# Tuning a minibinder against a Bacteroidota ABC transporter domain-containing protein

Target sequence (possibly one domain of the protein): MTLVVETRALKFTYQKDVVFSYSDITLNQGDVLFVLGRSGSGKSTLLNLLAGFLTPLSGEIVINGTLLQQLSPSKRDVFRGRNIGIVFQKNVFLRSVSIWENLKWAAYAADVSFDAAHAEFLLEKLGISEKKHKKPHQLSQGEQQRGSIARALVNRPKLVLADEPTSALDDENALEVIDLLKSTALQQNASLVVVTHDRRIVNSDDAVYHVSQ

Starting binder: DKVQEYLEQLKELADEKEPQYKEVVKKIEKAVENNDAEKAIKILILSGEAFDPEFVEVFVDLAEEMIKQQQ

Co-folded model of the target and the binder:
Amino acid sequence: MTLVVETRALKFTYQKDVVFSYSDITLNQGDVLFVLGRSGSGKSTLLNLLAGFLTPLSGEIVINGTLLQQLSPSKRDVFRGRNIGIVFQKNVFLRSVSIWENLKWAAYAADVSFDAAHAEFLLEKLGISEKKHKKPHQLSQGEQQRGSIARALVNRPKLVLADEPTSALDDENALEVIDLLKSTALQQNASLVVVTHDRRIVNSDDAVYHVSQ
Amino acid sequence: DKVQEYLEQLKELADEKEPQYKEVVKKIEKAVENNDAEKAIKILILSGEAFDPEFVEVFVDLAEEMIKQQQ
Repeated sequence: MTLVVETRALKFTYQKDVVFSYSDITLNQGDVLFVLGRSGSGKSTLLNLLAGFLTPLSGEIVINGTLLQQLSPSKRDVFRGRNIGIVFQKNVFLRSVSIWENLKWAAYAADVSFDAAHAEFLLEKLGISEKKHKKPHQLSQGEQQRGSIARALVNRPKLVLADEPTSALDDENALEVIDLLKSTALQQNASLVVVTHDRRIVNSDDAVYHVSQ
Repeated sequence: DKVQEYLEQLKELADEKEPQYKEVVKKIEKAVENNDAEKAIKILILSGEAFDPEFVEVFVDLAEEMIKQQQ
């Protein structure tokens, strides 16, 4: 049993307005956690704290054995690129190059050797192998989301964070995308945290974390 | 120069945002000063997901223009 996410007594504030307080989180390798809450409750803030984009006011965040607060900003950026895969609701791609080249850049930016066989496997599992040499605008919204999942997993991260990964998709695509995200993360023994308000994708036996103020 | 225009747009967008926007703009500005398109792309990939869509769109435009100018 290997701890991937461990938080303790987390608090955060943007400009001394509202202080967000988060119950402690413990996730082991292969765990899946859905983070639910009302708009403005701090769901995305929690995700950004776990990703190391935000520094907590107090408390600790340990990802894969590393205390995020001890890393310099530049080391934290590289740590994130190697250890944390991120799927956002709005996809950010280099538009002038193919999906395949976007995957190569994700590895290069993190100083990770690009594993072409792994990248091919991801695209095949996600059903977009035929599109690997297409530019982002040549893909449907659902295909772009699958490309974003491939990019998030290409460096074999220990943690995958997804922010509203299905909210813009119709019912069929939403269920398909979440199933692919879960199965692909689990195959790599990654832990998965999904921030969402989309009830279509949360089953009664899923682990749920409620964010409330 | 288009790269400089995009850089000024990023600076304007950052003035109204959280402090980490100014921090990333400093890194982008240094990459531009050094004519280092690869550095700009790495910053975008490692940090771009933290920023709002309008900022990221201009940042992508900047990075891609730097690549284009090096051809």

The target site combines hydrophobic residues (Phe53, Phe88, Val92, Leu94, Trp105, Tyr108, Ala109) with charged ones (Asp77, Arg80, Arg95, Arg151). The binder meets it mainly through its third and fourth helices.

All structures and binding effects here are computed, and none is measured. Each candidate mutates the parent, the best binder so far, and is compared with it.

## Candidate 1: Ile41→Leu, Leu46→Gln

Binder Ile41 rests against target Leu94 and Trp105. Binder Leu46 lies against target Asp77 and Ala109, and its backbone hydrogen-bonds to target Arg80. The double change is predicted to hurt binding.

Leu41 keeps both partners, while Gln46 trades packing on Ala109 for a hydrogen bond to its backbone. That may be a poor exchange, though neither mutation is isolated.

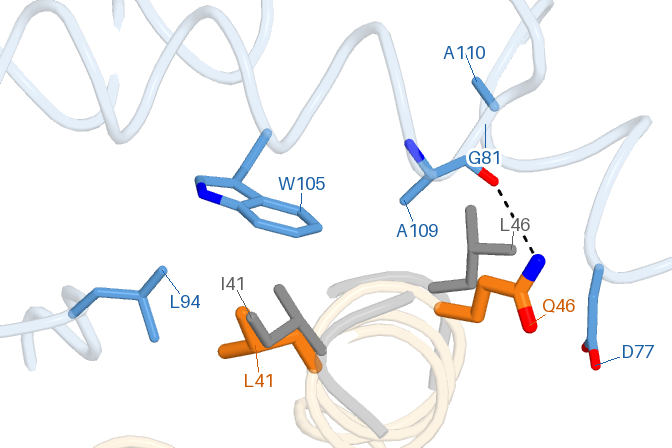
Leu46→Gln and Ile41→Leu near target Asp77, Leu94, Trp105 and Ala109, with old side chains gray, new ones orange and target residues blue. Only one of the repeated predictions is pictured each time, with dashes for its possible hydrogen bonds; the text counts only contacts that most of the models share.

## Candidate 2: Lys27→Leu, Leu46→Phe, Asp61→Glu

Besides replacing Leu46, this alters two salt bridges: binder Lys27 to target Asp77, and binder Asp61 to target Arg95. If tested, it should come out far behind the parent.

No reliable bound arrangement emerges, so contacts cannot assign blame.

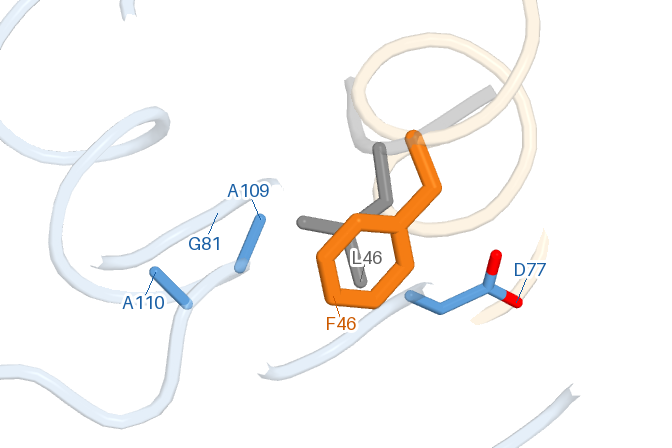
Leu46→Phe near target Asp77, Gly81, Ala109 and Ala110.

## Candidate 3: Leu46→Thr

Here only the leucine against target Asp77 and Ala109 changes. Predicted binding is lower.

Thr46 retains the backbone hydrogen bond but loses both packing contacts, probably because it is too short. A new salt bridge from binder Lys42 to target Asp111 does not make up the difference.

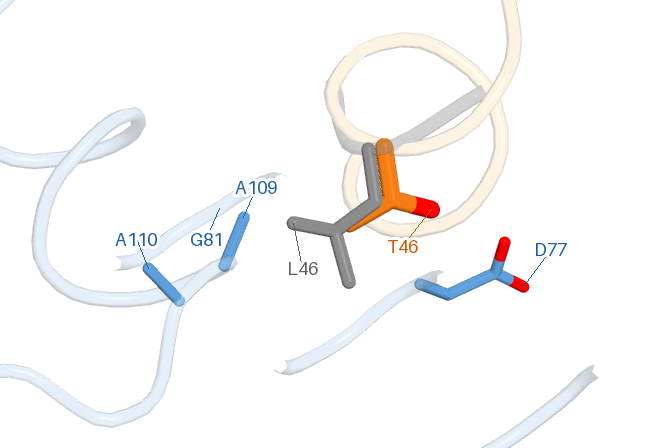
Leu46→Thr near target Asp77 and Ala109.

## Candidate 4: Glu49→His

Binder Glu49 touches target Phe88 and forms a salt bridge with Arg151. The change is predicted to help binding.

His49 gives up the bridge and packs against target Ile86 as well as Phe88. A largely neutral ring may suit these hydrophobic neighbors better than a carboxylate, which is costly to strip of water. This becomes the parent.

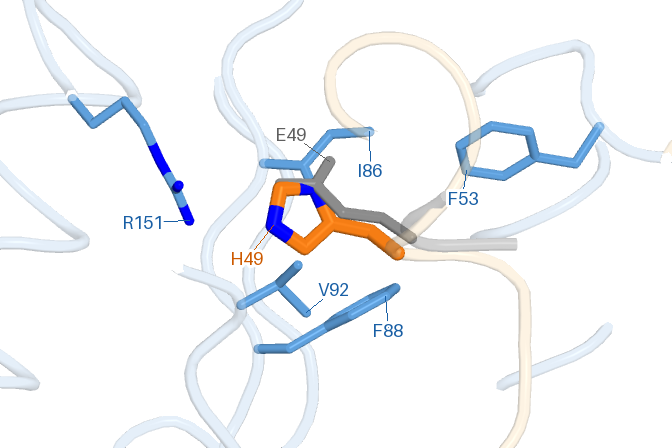
Glu49→His near target Ile86, Phe88 and Arg151.

## Candidate 5: Gln20→Trp, Glu64→Leu

Binder Gln20 grazes target Phe53 and Leu54. Binder Glu64 hydrogen-bonds to the backbone of target Arg95 and Ser96, and to Ser96's side chain. If tested, the pair should fall far behind the parent.

Trp20 gains packing on target Tyr14 and Leu54, but Leu64 only skims Ser96. Losing the glutamate's hydrogen bonds is the likely cost, although tryptophan could contribute.

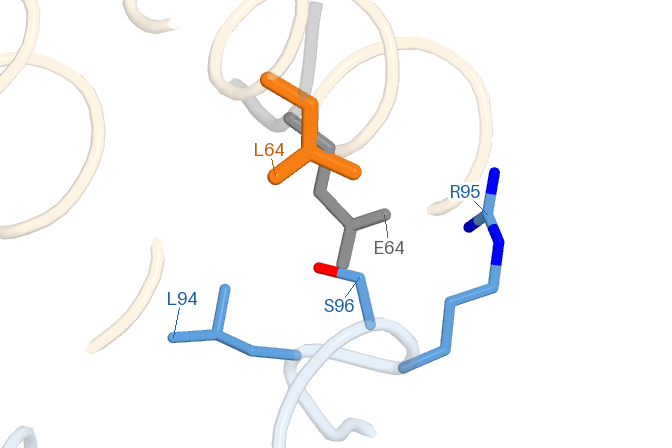
Glu64→Leu near target Leu94, Arg95 and Ser96.

## Candidate 6: Glu18→Arg, Leu46→Met, Val60→Ile

Binder Glu18 contacts target Tyr14, Leu46 sits against target Asp77 and Ala109, and Val60 meets target Arg95. For this trio, predicted binding is lower.

Arg18 keeps its partner and Ile60 adds target Val92. Met46 shifts onto target Gly81, Ala109 and Ala110, losing Asp77 and the Arg80 hydrogen bond. If that is the cause, hydrophobicity alone is insufficient here.

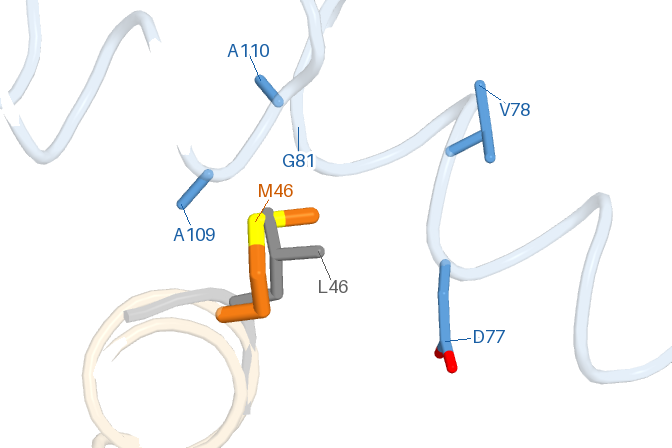
Leu46→Met near target Asp77, Gly81, Ala109 and Ala110.

## Candidate 7: Leu44→Asp, Ile45→Leu, Glu64→Phe

Binder Leu44 brushes target Val92 and Leu94, Ile45 presses on target Trp105 and Ala109, and Glu64 grips the target's Arg95–Ser96 loop. These changes are predicted to hurt binding badly.

The complex cannot be modelled with confidence. Placing a charge beside hydrophobic residues and removing Glu64's hydrogen-bonding group are both plausible causes.

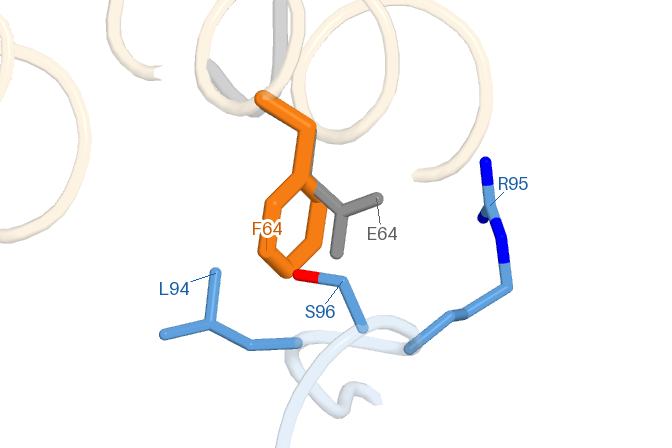
Glu64→Phe near target Leu94, Arg95 and Ser96, with the candidate overlaid on the parent's pose.

## Candidate 8: Ser47→Asn, Pro53→Ala

Binder Ser47 hardly reaches target Phe53, Asp77 and Arg80, while binder Pro53 leans on target Lys90. If tested, this candidate should come out ahead of the parent.

Asn47 hydrogen-bonds to Asp77 and Arg80, and Ala53 only grazes Lys90. The longer amide, both donor and acceptor, may explain the gain, but the mutations are not separated. Both are carried forward.

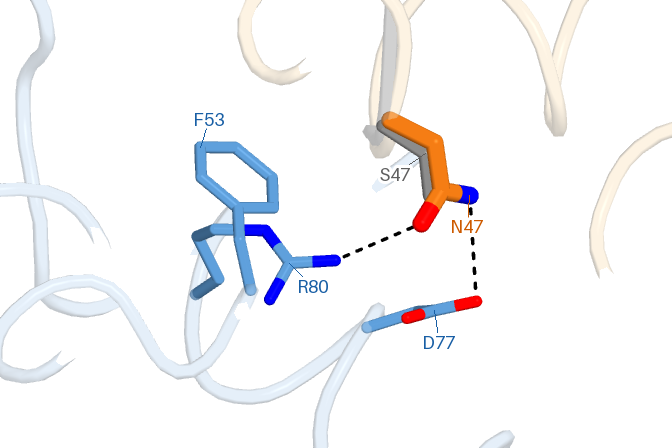
Ser47→Asn near target Phe53, Asp77 and Arg80.

## Candidate 9: Ala50→Gly, Val56→Thr, Val60→Ile

Binder Ala50, Val56 and Val60 contact target Phe53, Val92 and Arg95, respectively. With all three mutated, predicted binding is higher.

Gly50 makes little contact, Thr56 stays on Val92, and Ile60 spans Val92 and Arg95. Isoleucine's extra carbon may fill a gap, though it also appears in the lower-ranked candidate 6 and is never tried alone. All three enter the parent.

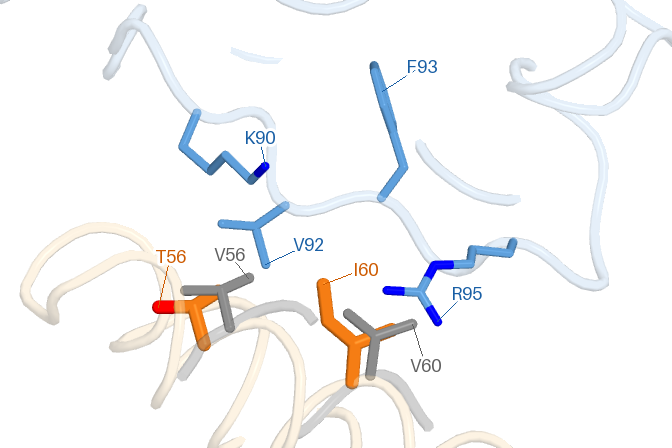
Val60→Ile and Val56→Thr near target Val92 and Arg95.

## Candidate 10: Gln20→His, Lys68→Ala, Gln70→Asn

Binder Gln20 now hydrogen-bonds to the backbone of target Phe53, while binder Lys68 and Gln70 have no lasting partners. The change is predicted to be neutral for binding.

His20 packs against Phe53 instead, perhaps an even trade. Ala68 and Asn70 remain outside the interface.

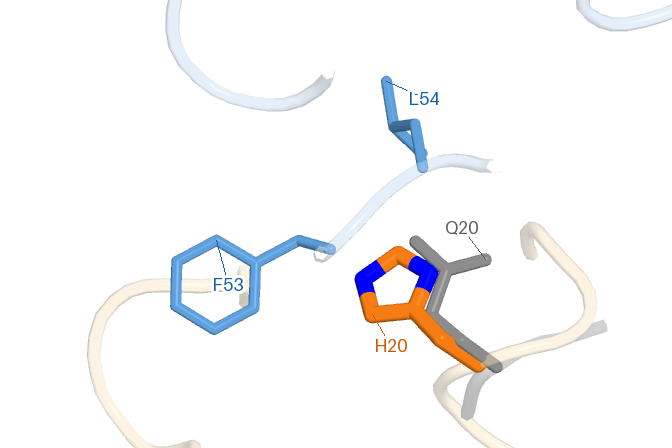
Gln20→His near target Phe53 and Leu54.

## Candidate 11: Gln20→His

The glutamine bonded to target Phe53 is now replaced alone. If tested, this should come out level with the parent.

His20 only brushes target Phe53 and Leu54, and binder Asn47 loses its bond to target Arg80. Neither hydrogen bond seems essential.

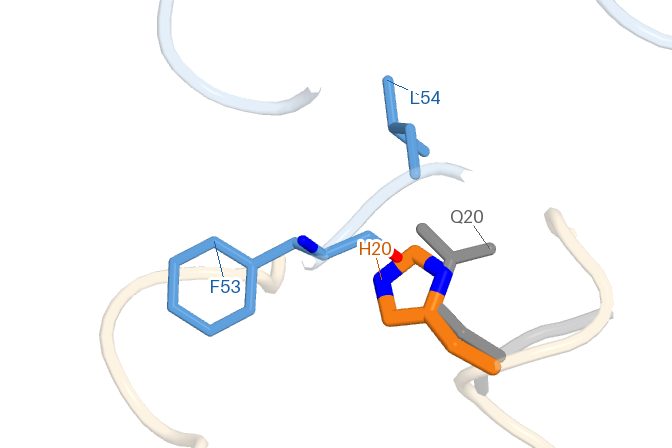
Gln20→His alone, near target Phe53 and Leu54.

## Candidate 12: Glu16→Lys, Lys27→Arg, Ile45→Val

Binder Glu16 has no stable contact, Lys27 pairs with target Asp77, and Ile45 meets target Trp105 and Ala109. Predicted binding holds steady.

Arg27 preserves the salt bridge and Val45 both packing contacts, probably because each keeps the original chemistry. Lys16 finds no partner.

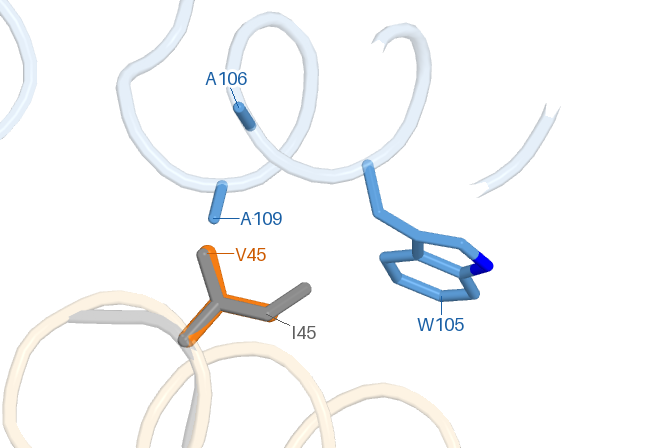
Ile45→Val near target Trp105, Ala106 and Ala109.

## Candidate 13: Asp61→Asn, Lys68→Ala

Binder Asp61 pairs with target Arg95, while Lys68 lacks a steady partner. The change is expected to be neutral for binding.

Asn61 loses the salt bridge and scarcely touches Arg95. Other binder residues still hold that arginine, which may make the bridge dispensable.

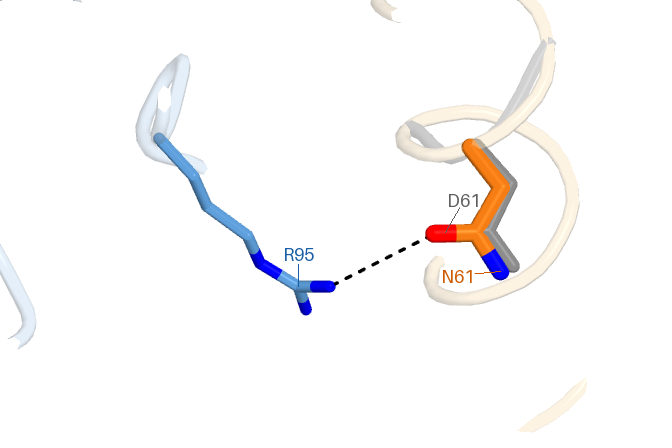
Asp61→Asn beside target Arg95.

## Candidate 14: Lys27→Arg, Ile45→Val, Lys68→Ala

These mutations revisit the bridge to target Asp77, the packing on target Trp105 and Ala109, and the binder's unengaged Lys68. If tested, they should finish level with the parent.

Arg27 and Val45 again keep their contacts, suggesting room for conservative swaps.

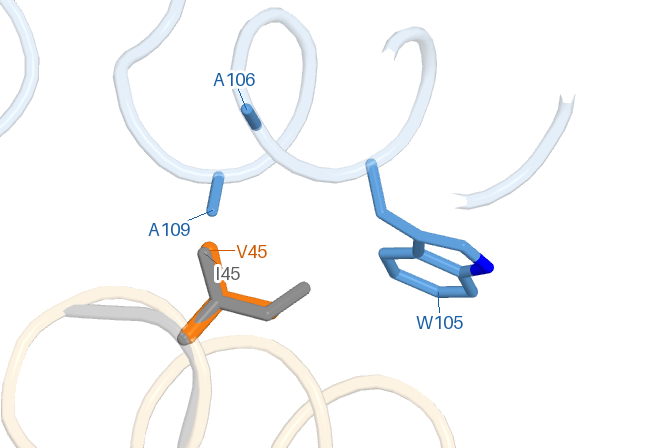
Ile45→Val beside target Trp105 and Ala109.

## Candidate 15: Gln20→His, Asp61→Asn

Binder Gln20 bonds to target Phe53's backbone, and Asp61 pairs with target Arg95. For this combination, predicted binding is steady.

His20 both hydrogen-bonds to and packs on Phe53, while Asn61 forfeits the bridge. Histidine's contacts vary across three similarly ranked candidates, so they probably matter little.

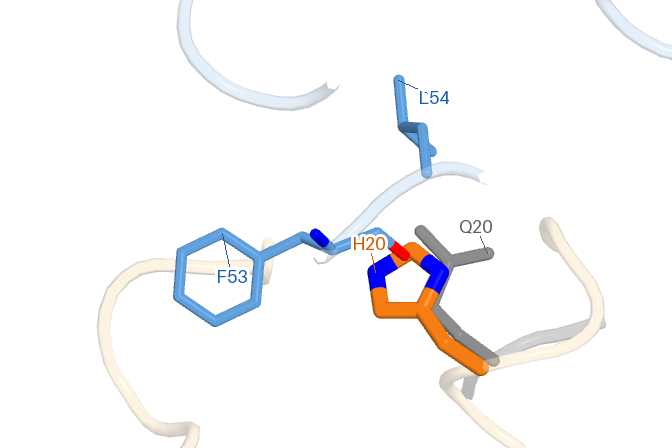
Gln20→His beside target Phe53 and Leu54.

## Candidate 16: Leu46→Asn

Binder Leu46 now nestles against target Asp77, Val78 and Ala109. The change is predicted to hurt binding.

Asn46 keeps Asp77 and hydrogen-bonds to Ala109's backbone, but no longer packs on Val78 or Ala109. Although similar to leucine in size, a polar amide apparently cannot replace its hydrophobic fit.

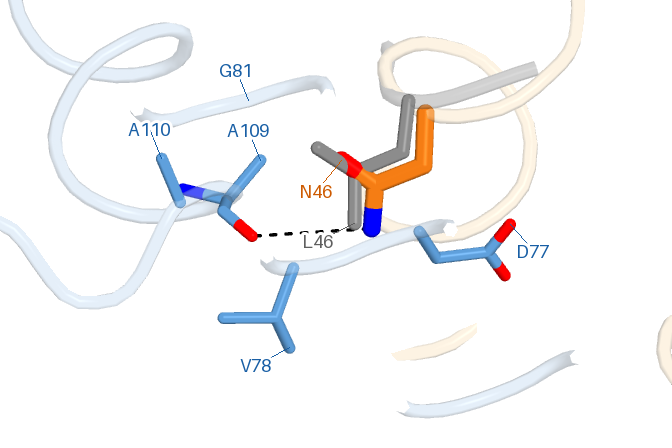
Leu46→Asn near target Asp77, Val78 and Ala109.

## Candidate 17: Leu44→Val, Leu46→Gln, Thr56→Asn

Binder Leu44 and Thr56 both rest on target Val92, and Leu46 on target Asp77, Val78 and Ala109. If tested, this candidate should trail far behind the parent.

Val44 loses steady contact and Asn56 only skims Val92. Gln46 bonds to Ala109's backbone but loses Val78, and binder His49 drops a hydrogen bond it has formed with target Arg151. Loosening several contacts together probably explains the large decline.

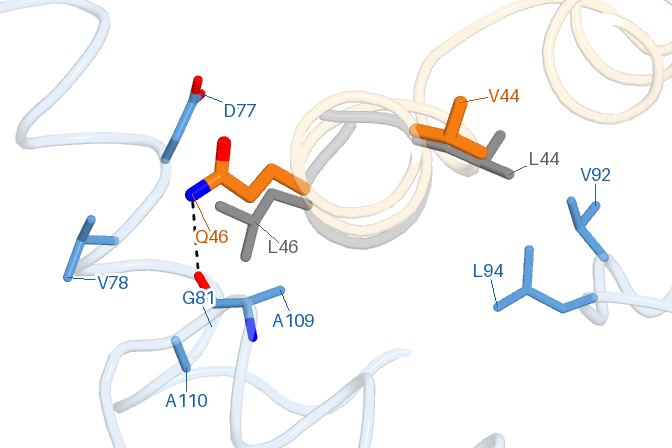
Leu46→Gln and Leu44→Val near target Asp77, Val78, Val92 and Ala109.

## The resulting design

Candidate 9 is the best overall, with a confidently modelled interface and predicted binding far better than the start. It carries Ser47→Asn, Glu49→His, Ala50→Gly, Pro53→Ala, Val56→Thr and Val60→Ile.

Final binder: DKVQEYLEQLKELADEKEPQYKEVVKKIEKAVENNDAEKAIKILILNGHGFDAEFTEVFIDLAEEMIKQQQ

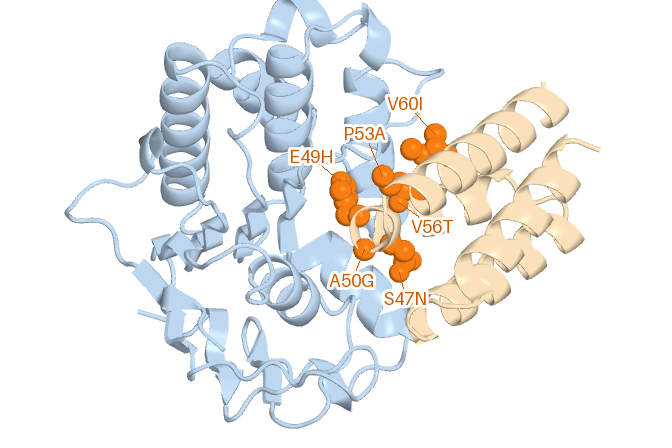
The whole final complex, with the target pale blue, the binder pale orange and side chains that differ from the start as orange spheres.

## What this target wants

The predictions favor a well-fitted hydrophobic core. Binder position 46 prefers leucine against target Asp77, Val78 and Ala109: every candidate replacing it ranks lower, including two single mutations. Binder Ile41 and Ile45 (or Val45) cover target Trp105, while Leu44, Thr56 and Ile60 surround target Val92. At binder position 49, histidine beats glutamate beside target Ile86 and Phe88, the only gain traced to one mutation.

Among polar contacts, the predictions favor binder Glu64 at the target's Arg95–Ser96 loop, Asn47 by target Asp77 and Arg80, and lysine or arginine at 27 facing Asp77, though this evidence comes from combined mutations. Binder positions 16, 68 and 70 tolerate the swaps tried, as do 20 (histidine) and 61 (asparagine).

The models argue against polar replacements for Leu46 and, less directly, against hydrophobic residues at 64 or a shortened or charged side chain at 44.